An isoleucine on a strand of large ribosomal subunit protein uL14c is the landmark of this site, since both a strand and the helix of the starting 63-residue minibinder lean against it.

Target sequence: MIQPQTHLNVADNSGARELMCIRILGASNRRYAYIGDIVVAVIKQAVPNTNLERSEVIRAVIVRTCKELKRSNGIIIQYDDNAAVVIDQEGNPKGTRIFCAIARELRQLNFTKIVSLAPEVL

Starting binder: QDDRPRRVSLRYLDEDGRLARELVIERRPGRPPAARLRAPDPERGAEAFRRMRRIYDRVRRAQ

All structures and outcomes here come from computation, and none has been measured in the lab. The isoleucine is target Ile75, initially covered by binder Leu10, Ala48, Arg51 and Met52. Beside it, the binder's first strand pairs with the backbone of target Ile76, Gln78 and Asp80. Each step is compared with the parent, meaning the best design so far.

The first step, R58Y in the binder's helix, is predicted to bind more weakly. Arg58 lies near target Arg104, so tyrosine would remove a possible repulsion. However, the variant cannot be placed reliably, leaving the loss unexplained, and the parent stays.

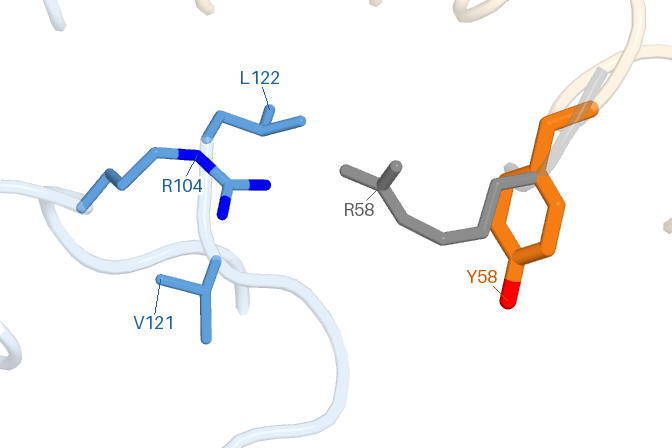
R58Y is shown with the old side chain in gray, the new one in orange, and target Arg104, Val121 and Leu122 in blue. Here and below, any dashes link polar atoms that lie close in one sampled model; a bond that most other predictions lack is treated as absent in the text.

Combining R11G, I25S and R58K gives a predicted loss and is dropped. In the parent, binder Arg11 forms a salt bridge with target Glu68, and binder Ile25 rests against target Leu122. The new binding mode is uncertain, but glycine cannot make that bridge and serine offers little hydrophobic surface. No single change can be blamed.

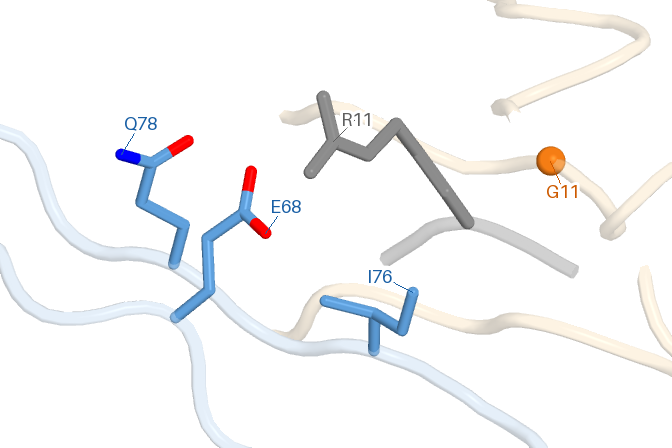
R11G is overlaid on the parent's pose beside target Glu68, Ile76 and Gln78.

Y12E, in the first strand, is predicted to bind much more tightly and becomes the parent. Tyrosine lies against target Gly74, whereas glutamate reaches Ile75. The binder also shifts: its Tyr56 hydrogen-bonds to target Glu120 and its Val59 meets Ile77, while some other packing is lost. The gain may owe more to this repositioning than to the added charge.

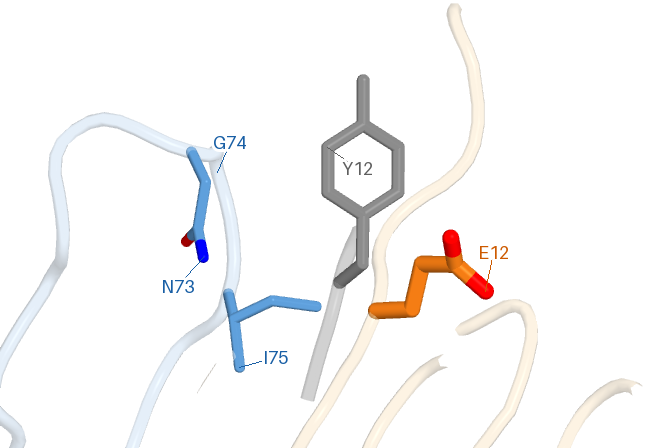
Y12E appears with target Asn73, Gly74 and Ile75.

R6S, S9T and R51E together are predicted to stabilize the complex, and all are carried forward. Binder Ser6 still touches target Cys100, giving up arginine's salt bridge to Asp81 but also its closeness to the positive Arg64. Thr9 preserves the backbone pairing with target Gln78. On the helix, where Arg51 no longer holds a contact, Glu51 meets target Ile75 and pairs with Arg104. Better charge matching is plausible, though the pose moves too.

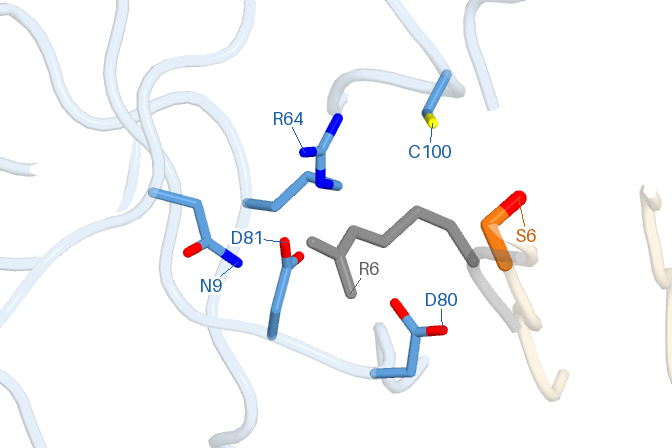
R6S is drawn among target Asn9, Arg64, Asp80, Asp81 and Cys100.

D2V, L10K and A48M bring a large predicted loss and are discarded. In the parent, binder Asp2 touches target Phe99, Ala48 touches Ile75, and Leu10 spans Ile75 and Ile77. Lysine seems a poor partner for those isoleucines, but the changes come together and yield no trustworthy pose.

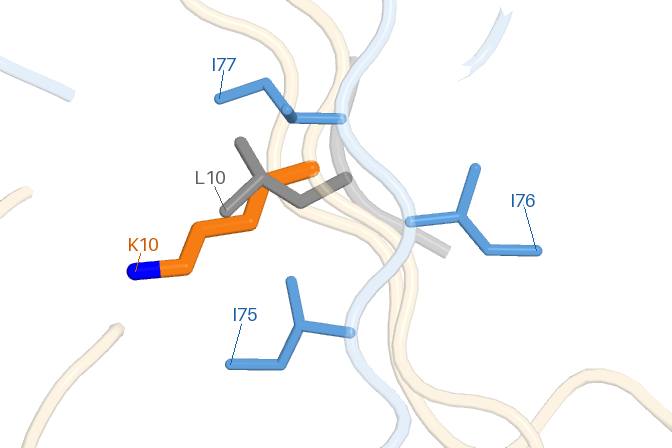
L10K is shown against target Ile75, Ile76 and Ile77.

L10E alone is predicted to be severely damaging, so leucine stays. Again the binder has no dependable placement, but here the position is isolated. The likely cost is exchanging hydrophobic contact with target Ile75 and Ile77 for a carboxylate that prefers water.

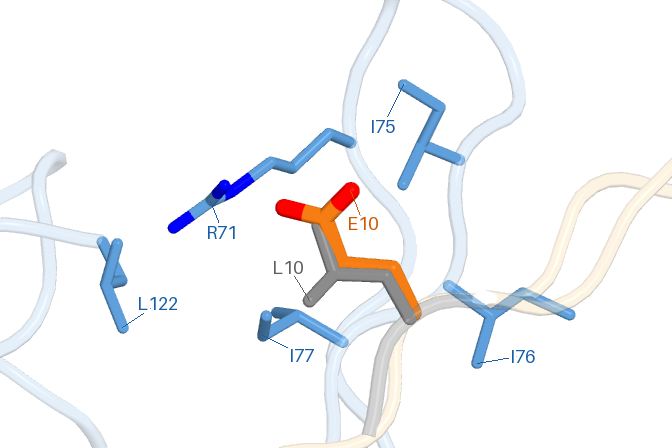
L10E appears with target Arg71, Ile75, Ile76, Ile77 and Leu122.

E12D is predicted to be tolerated, with essentially no change, and the parent keeps glutamate. By now binder Glu12 only grazes target Gly74, as does aspartate. With so little contact, the length of the acid probably matters little.

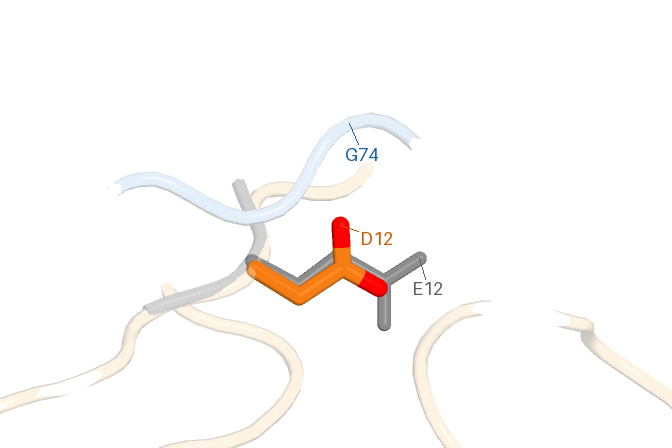
E12D is drawn beside target Gly74.

D2P, in the binder's N-terminal loop, is a predicted gain and is kept. Both residues lie against target Phe99, but proline offers the aromatic ring a nonpolar surface and restricts the backbone, which may steady the loop. Binder Asp3 now joins in on Phe99 and Ile55 reaches target Leu122, although Glu51 loses its bridge to target Arg104.

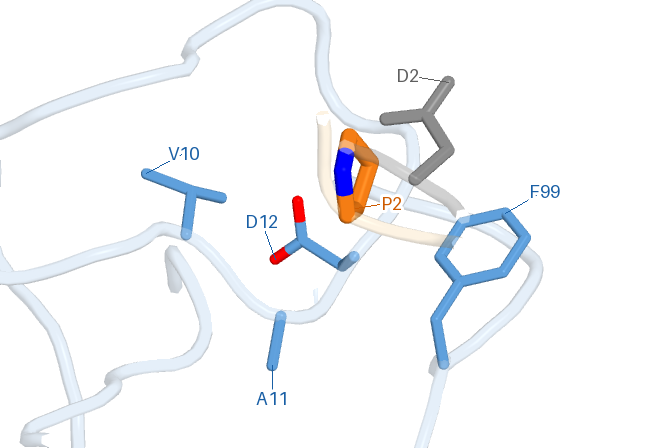
D2P is shown with target Val10, Ala11, Asp12 and Phe99.

With Q1W, P2F and I55W, the design is predicted to bind far more weakly, and the parent stands. Binder Trp1 lies against target Arg17, and Phe2 reaches Arg17, Val47 and Phe99. Meanwhile, binder positions 55 and 25 both lose target Leu122, and Ala48 leaves Ile75. The extra aromatic contact at the terminus apparently cannot make up for disturbed packing elsewhere.

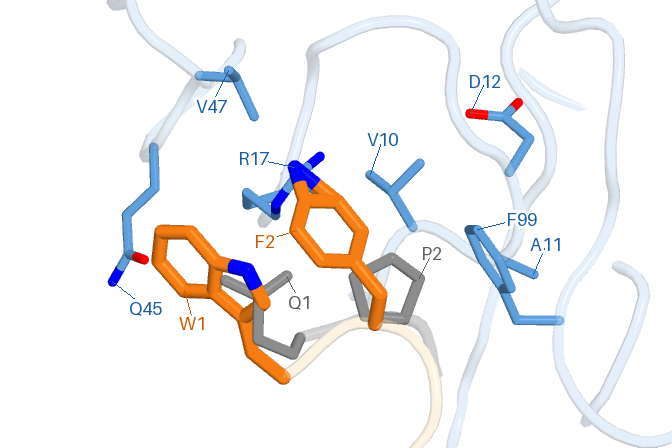
P2F and Q1W appear near target residues including Arg17, Val47 and Phe99.

D3I, T9M and L10V are predicted to destabilize the complex greatly and are not kept. Binder Met9 retains the backbone bond to target Gln78, and Val10 still touches Ile75 and Ile77. But the pose shifts, binder positions 2 and 3 release target Phe99, and Ala48 and Glu51 come off Ile75. Those losses could explain the result, whichever change causes them.

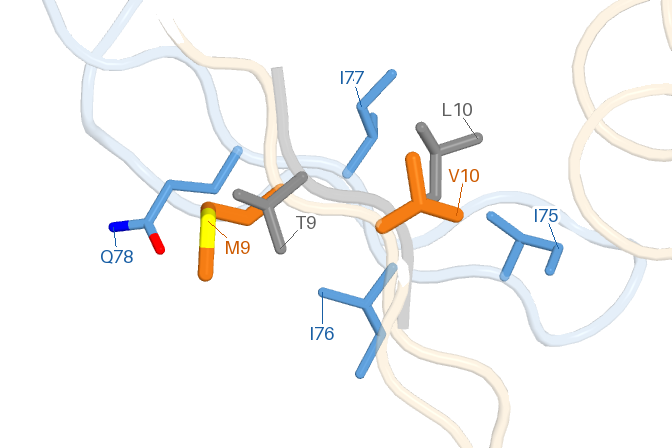
L10V and T9M are drawn along target Ile75, Ile76, Ile77 and Gln78.

The step combining R4Q, A48T and E51L is a large predicted loss, leaving the parent in place. Binder Arg4 forms salt bridges with target Asp80 and Asp81, which neutral glutamine cannot replace. Thr48 keeps contact with target Ile75, while Leu51 merely brushes it despite being hydrophobic. The missing bridges are a reasonable suspect, though the helix changes may contribute.

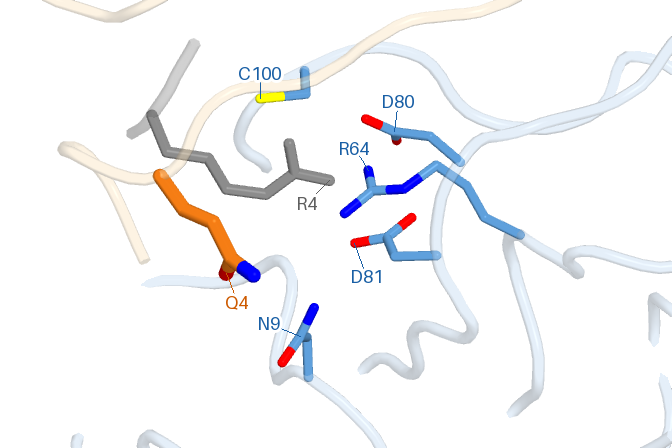
R4Q is shown among target Asn9, Arg64, Asp80, Asp81 and Cys100.

P2I, D3N and R7D are predicted to be strongly damaging and are set aside. Neither new loop residue holds target Phe99. Binder Asp7 keeps the backbone bonds to target Asp80 but puts a negative charge beside it, and in the shifted pose Leu10 loses target Ile75. Both repulsion and lost packing may be involved.

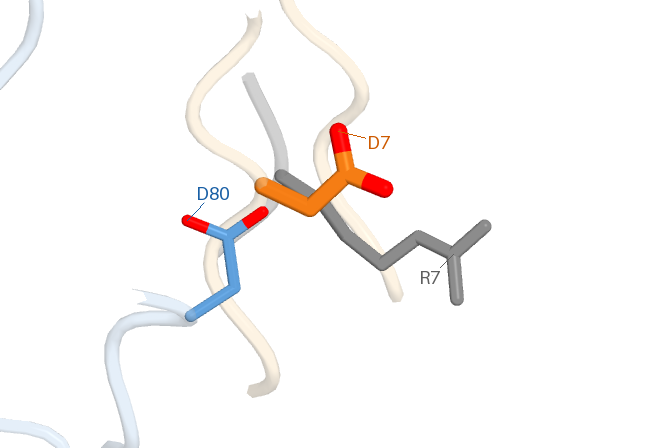
R7D appears next to target Asp80.

E12Y, R28E and P40I are predicted to be advantageous and make the new parent. Restored Tyr12 lies against target Gly74, while binder loop residues 28 and 40 have no lasting target contact before or after. The contacts do not readily explain this gain, given the earlier benefit of removing tyrosine. Its value may depend on the surrounding sequence, or the loop changes may act indirectly.

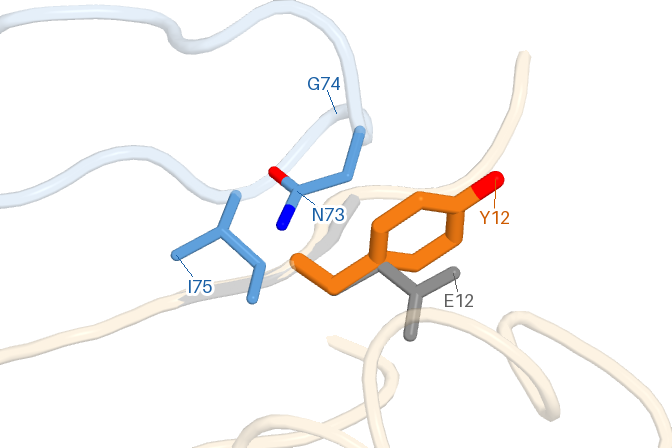
E12Y is drawn with target Asn73, Gly74 and Ile75.

T9S leaves predicted binding about the same, so threonine remains. Either residue pairs with target Gln78 through its backbone, which suggests that threonine's extra methyl group adds little here.

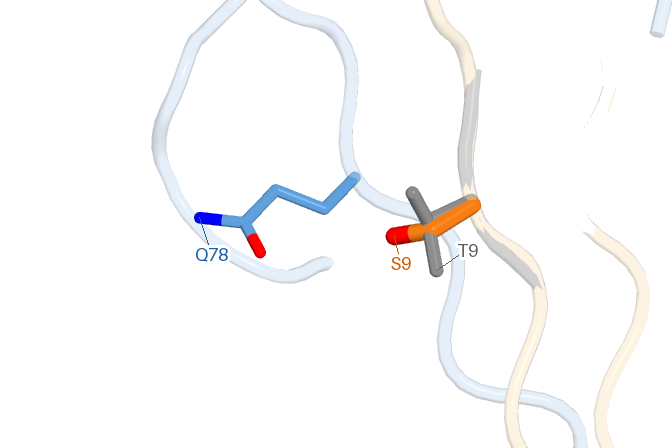
T9S is shown beside target Gln78.

A48L, on the helix, is predicted to bind much more weakly and is rejected. Alanine sits against target Ile75, whereas leucine finds no consistent contact with the target. A larger hydrophobic side chain helps only where there is room, and this spot seems to suit a small one.

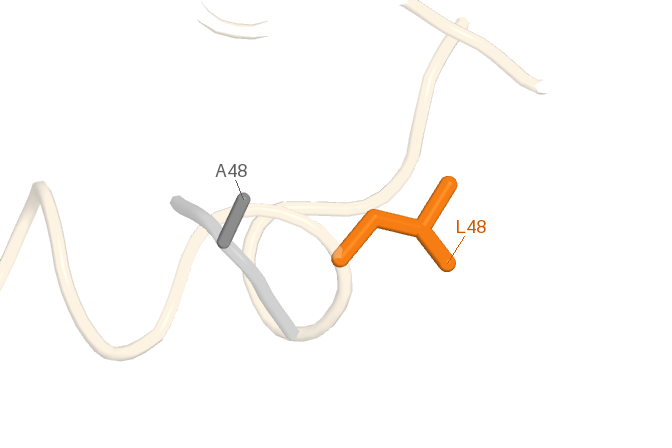
A48L is shown with the old binder overlaid on the new pose and no target residue near enough to draw.

R7Y is a predicted loss, and arginine stays. Tyrosine preserves the first strand's backbone bonds to target Asp80 and adds packing there, but binder Asp3 loses target Phe99. A positive charge may be preferable near Asp80, which would also fit the step containing R7D, although Arg7 shows no salt bridge.

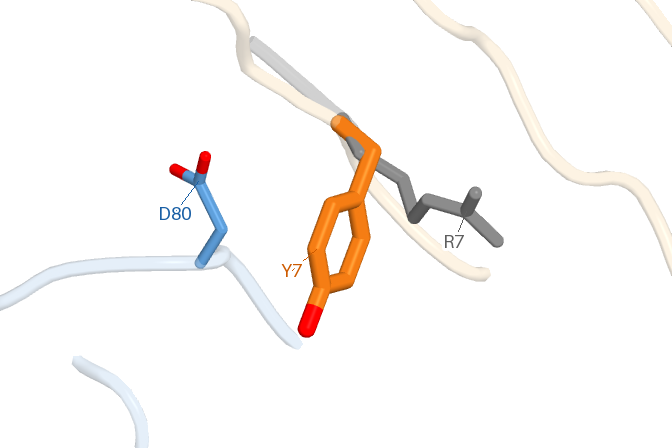
R7Y appears alongside target Asp80.

R27V, in the second strand, is predicted to destabilize the complex substantially and is dropped. Valine touches target Cys100 and Glu120 but cannot reproduce arginine's salt bridge to the latter. Binder Arg58 takes up a bridge with Glu120, apparently without compensating, while Arg4 loses its bridge to target Asp80.

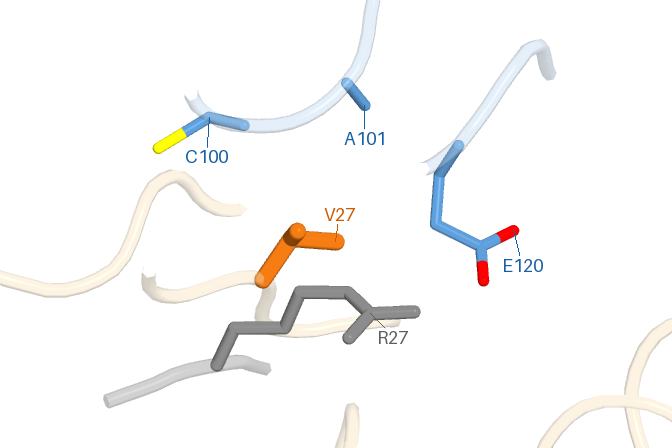
R27V is drawn with target Cys100, Ala101 and Glu120.

Changing R4H, V8L and R58K together produces a large predicted loss, so the parent holds. Binder His4 meets target Arg17 instead of bridging to Asp80 and Asp81. Leu8 keeps target Tyr79 but leaves Ile77 and Leu122, and Lys58 loses what was only a glancing contact. Target Asp80 now pairs with the backbone of binder Thr9 instead of Arg7, suggesting that the strand has slipped out of register.

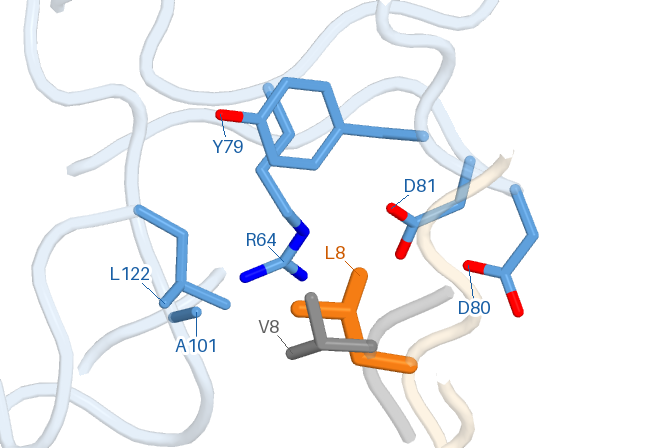
V8L is shown near target Arg64, Tyr79, Ala101 and Leu122, with the old binder overlaid on the new pose.

R27Q is predicted to bind more weakly and is not adopted. Glutamine lies against target Cys100, Ala101 and Glu120 and hydrogen-bonds to the Ala101 backbone, perhaps explaining why it costs less than valine. Both replacements remove this position's salt bridge to Glu120, which points to the charge as the useful feature.

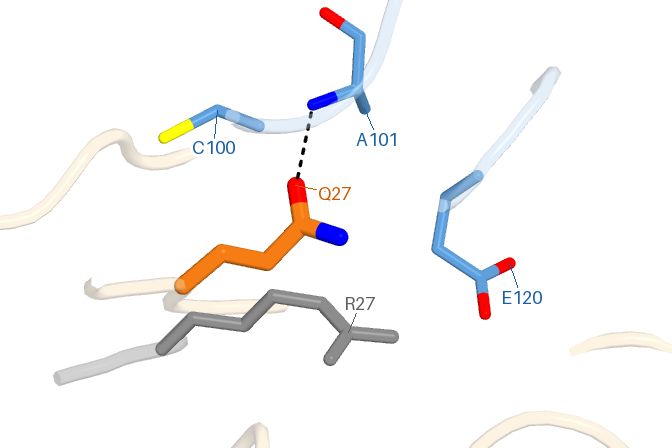
R27Q appears with target Cys100, Ala101 and Glu120.

The best design overall comes from the E12Y, R28E and P40I step and is predicted to bind much more tightly than the start. It carries D2P, R6S, S9T, R28E, P40I and R51E, with position 12 back at tyrosine.

Final binder: QPDRPSRVTLRYLDEDGRLARELVIEREPGRPPAARLRAIDPERGAEAFREMRRIYDRVRRAQ

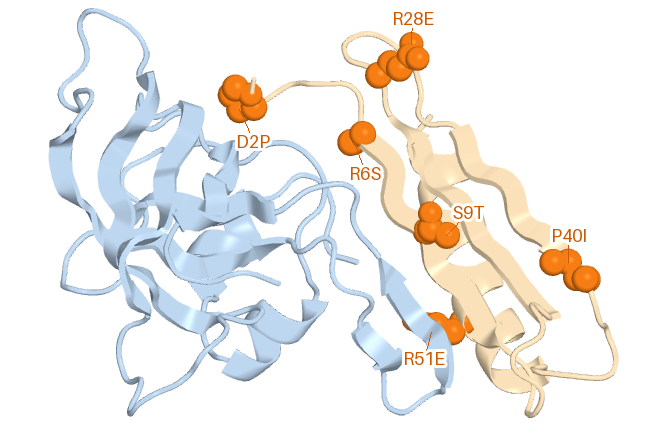
The whole final complex has the target in pale blue, the binder in pale orange, and side chains that differ from the start as orange spheres.

For this target, the predictions favor a binder strand whose positions 7, 9 and 11 pair with the backbone of target Asp80, Gln78 and Ile76. Around it they favor closely fitted hydrophobic side chains: binder Leu10 on target Ile75 and Ile77, and a small Ala48 on Ile75. Binder Val8, Ile25 and Met52 complete this packing, though no step isolates them. In the loop, proline at binder position 2 suits target Phe99.

The predictions also favor positive residues facing the target's acids, most clearly binder Arg27 at Glu120, and probably Arg4 and Arg7 near Asp80. Binder position 9 accepts serine or threonine, while the preference at 12 appears to depend on context. The changes to avoid are a charge at position 10, bulk at 48, a neutral residue at 27, and combinations that pull the loop off target Phe99 or move the paired strand out of register.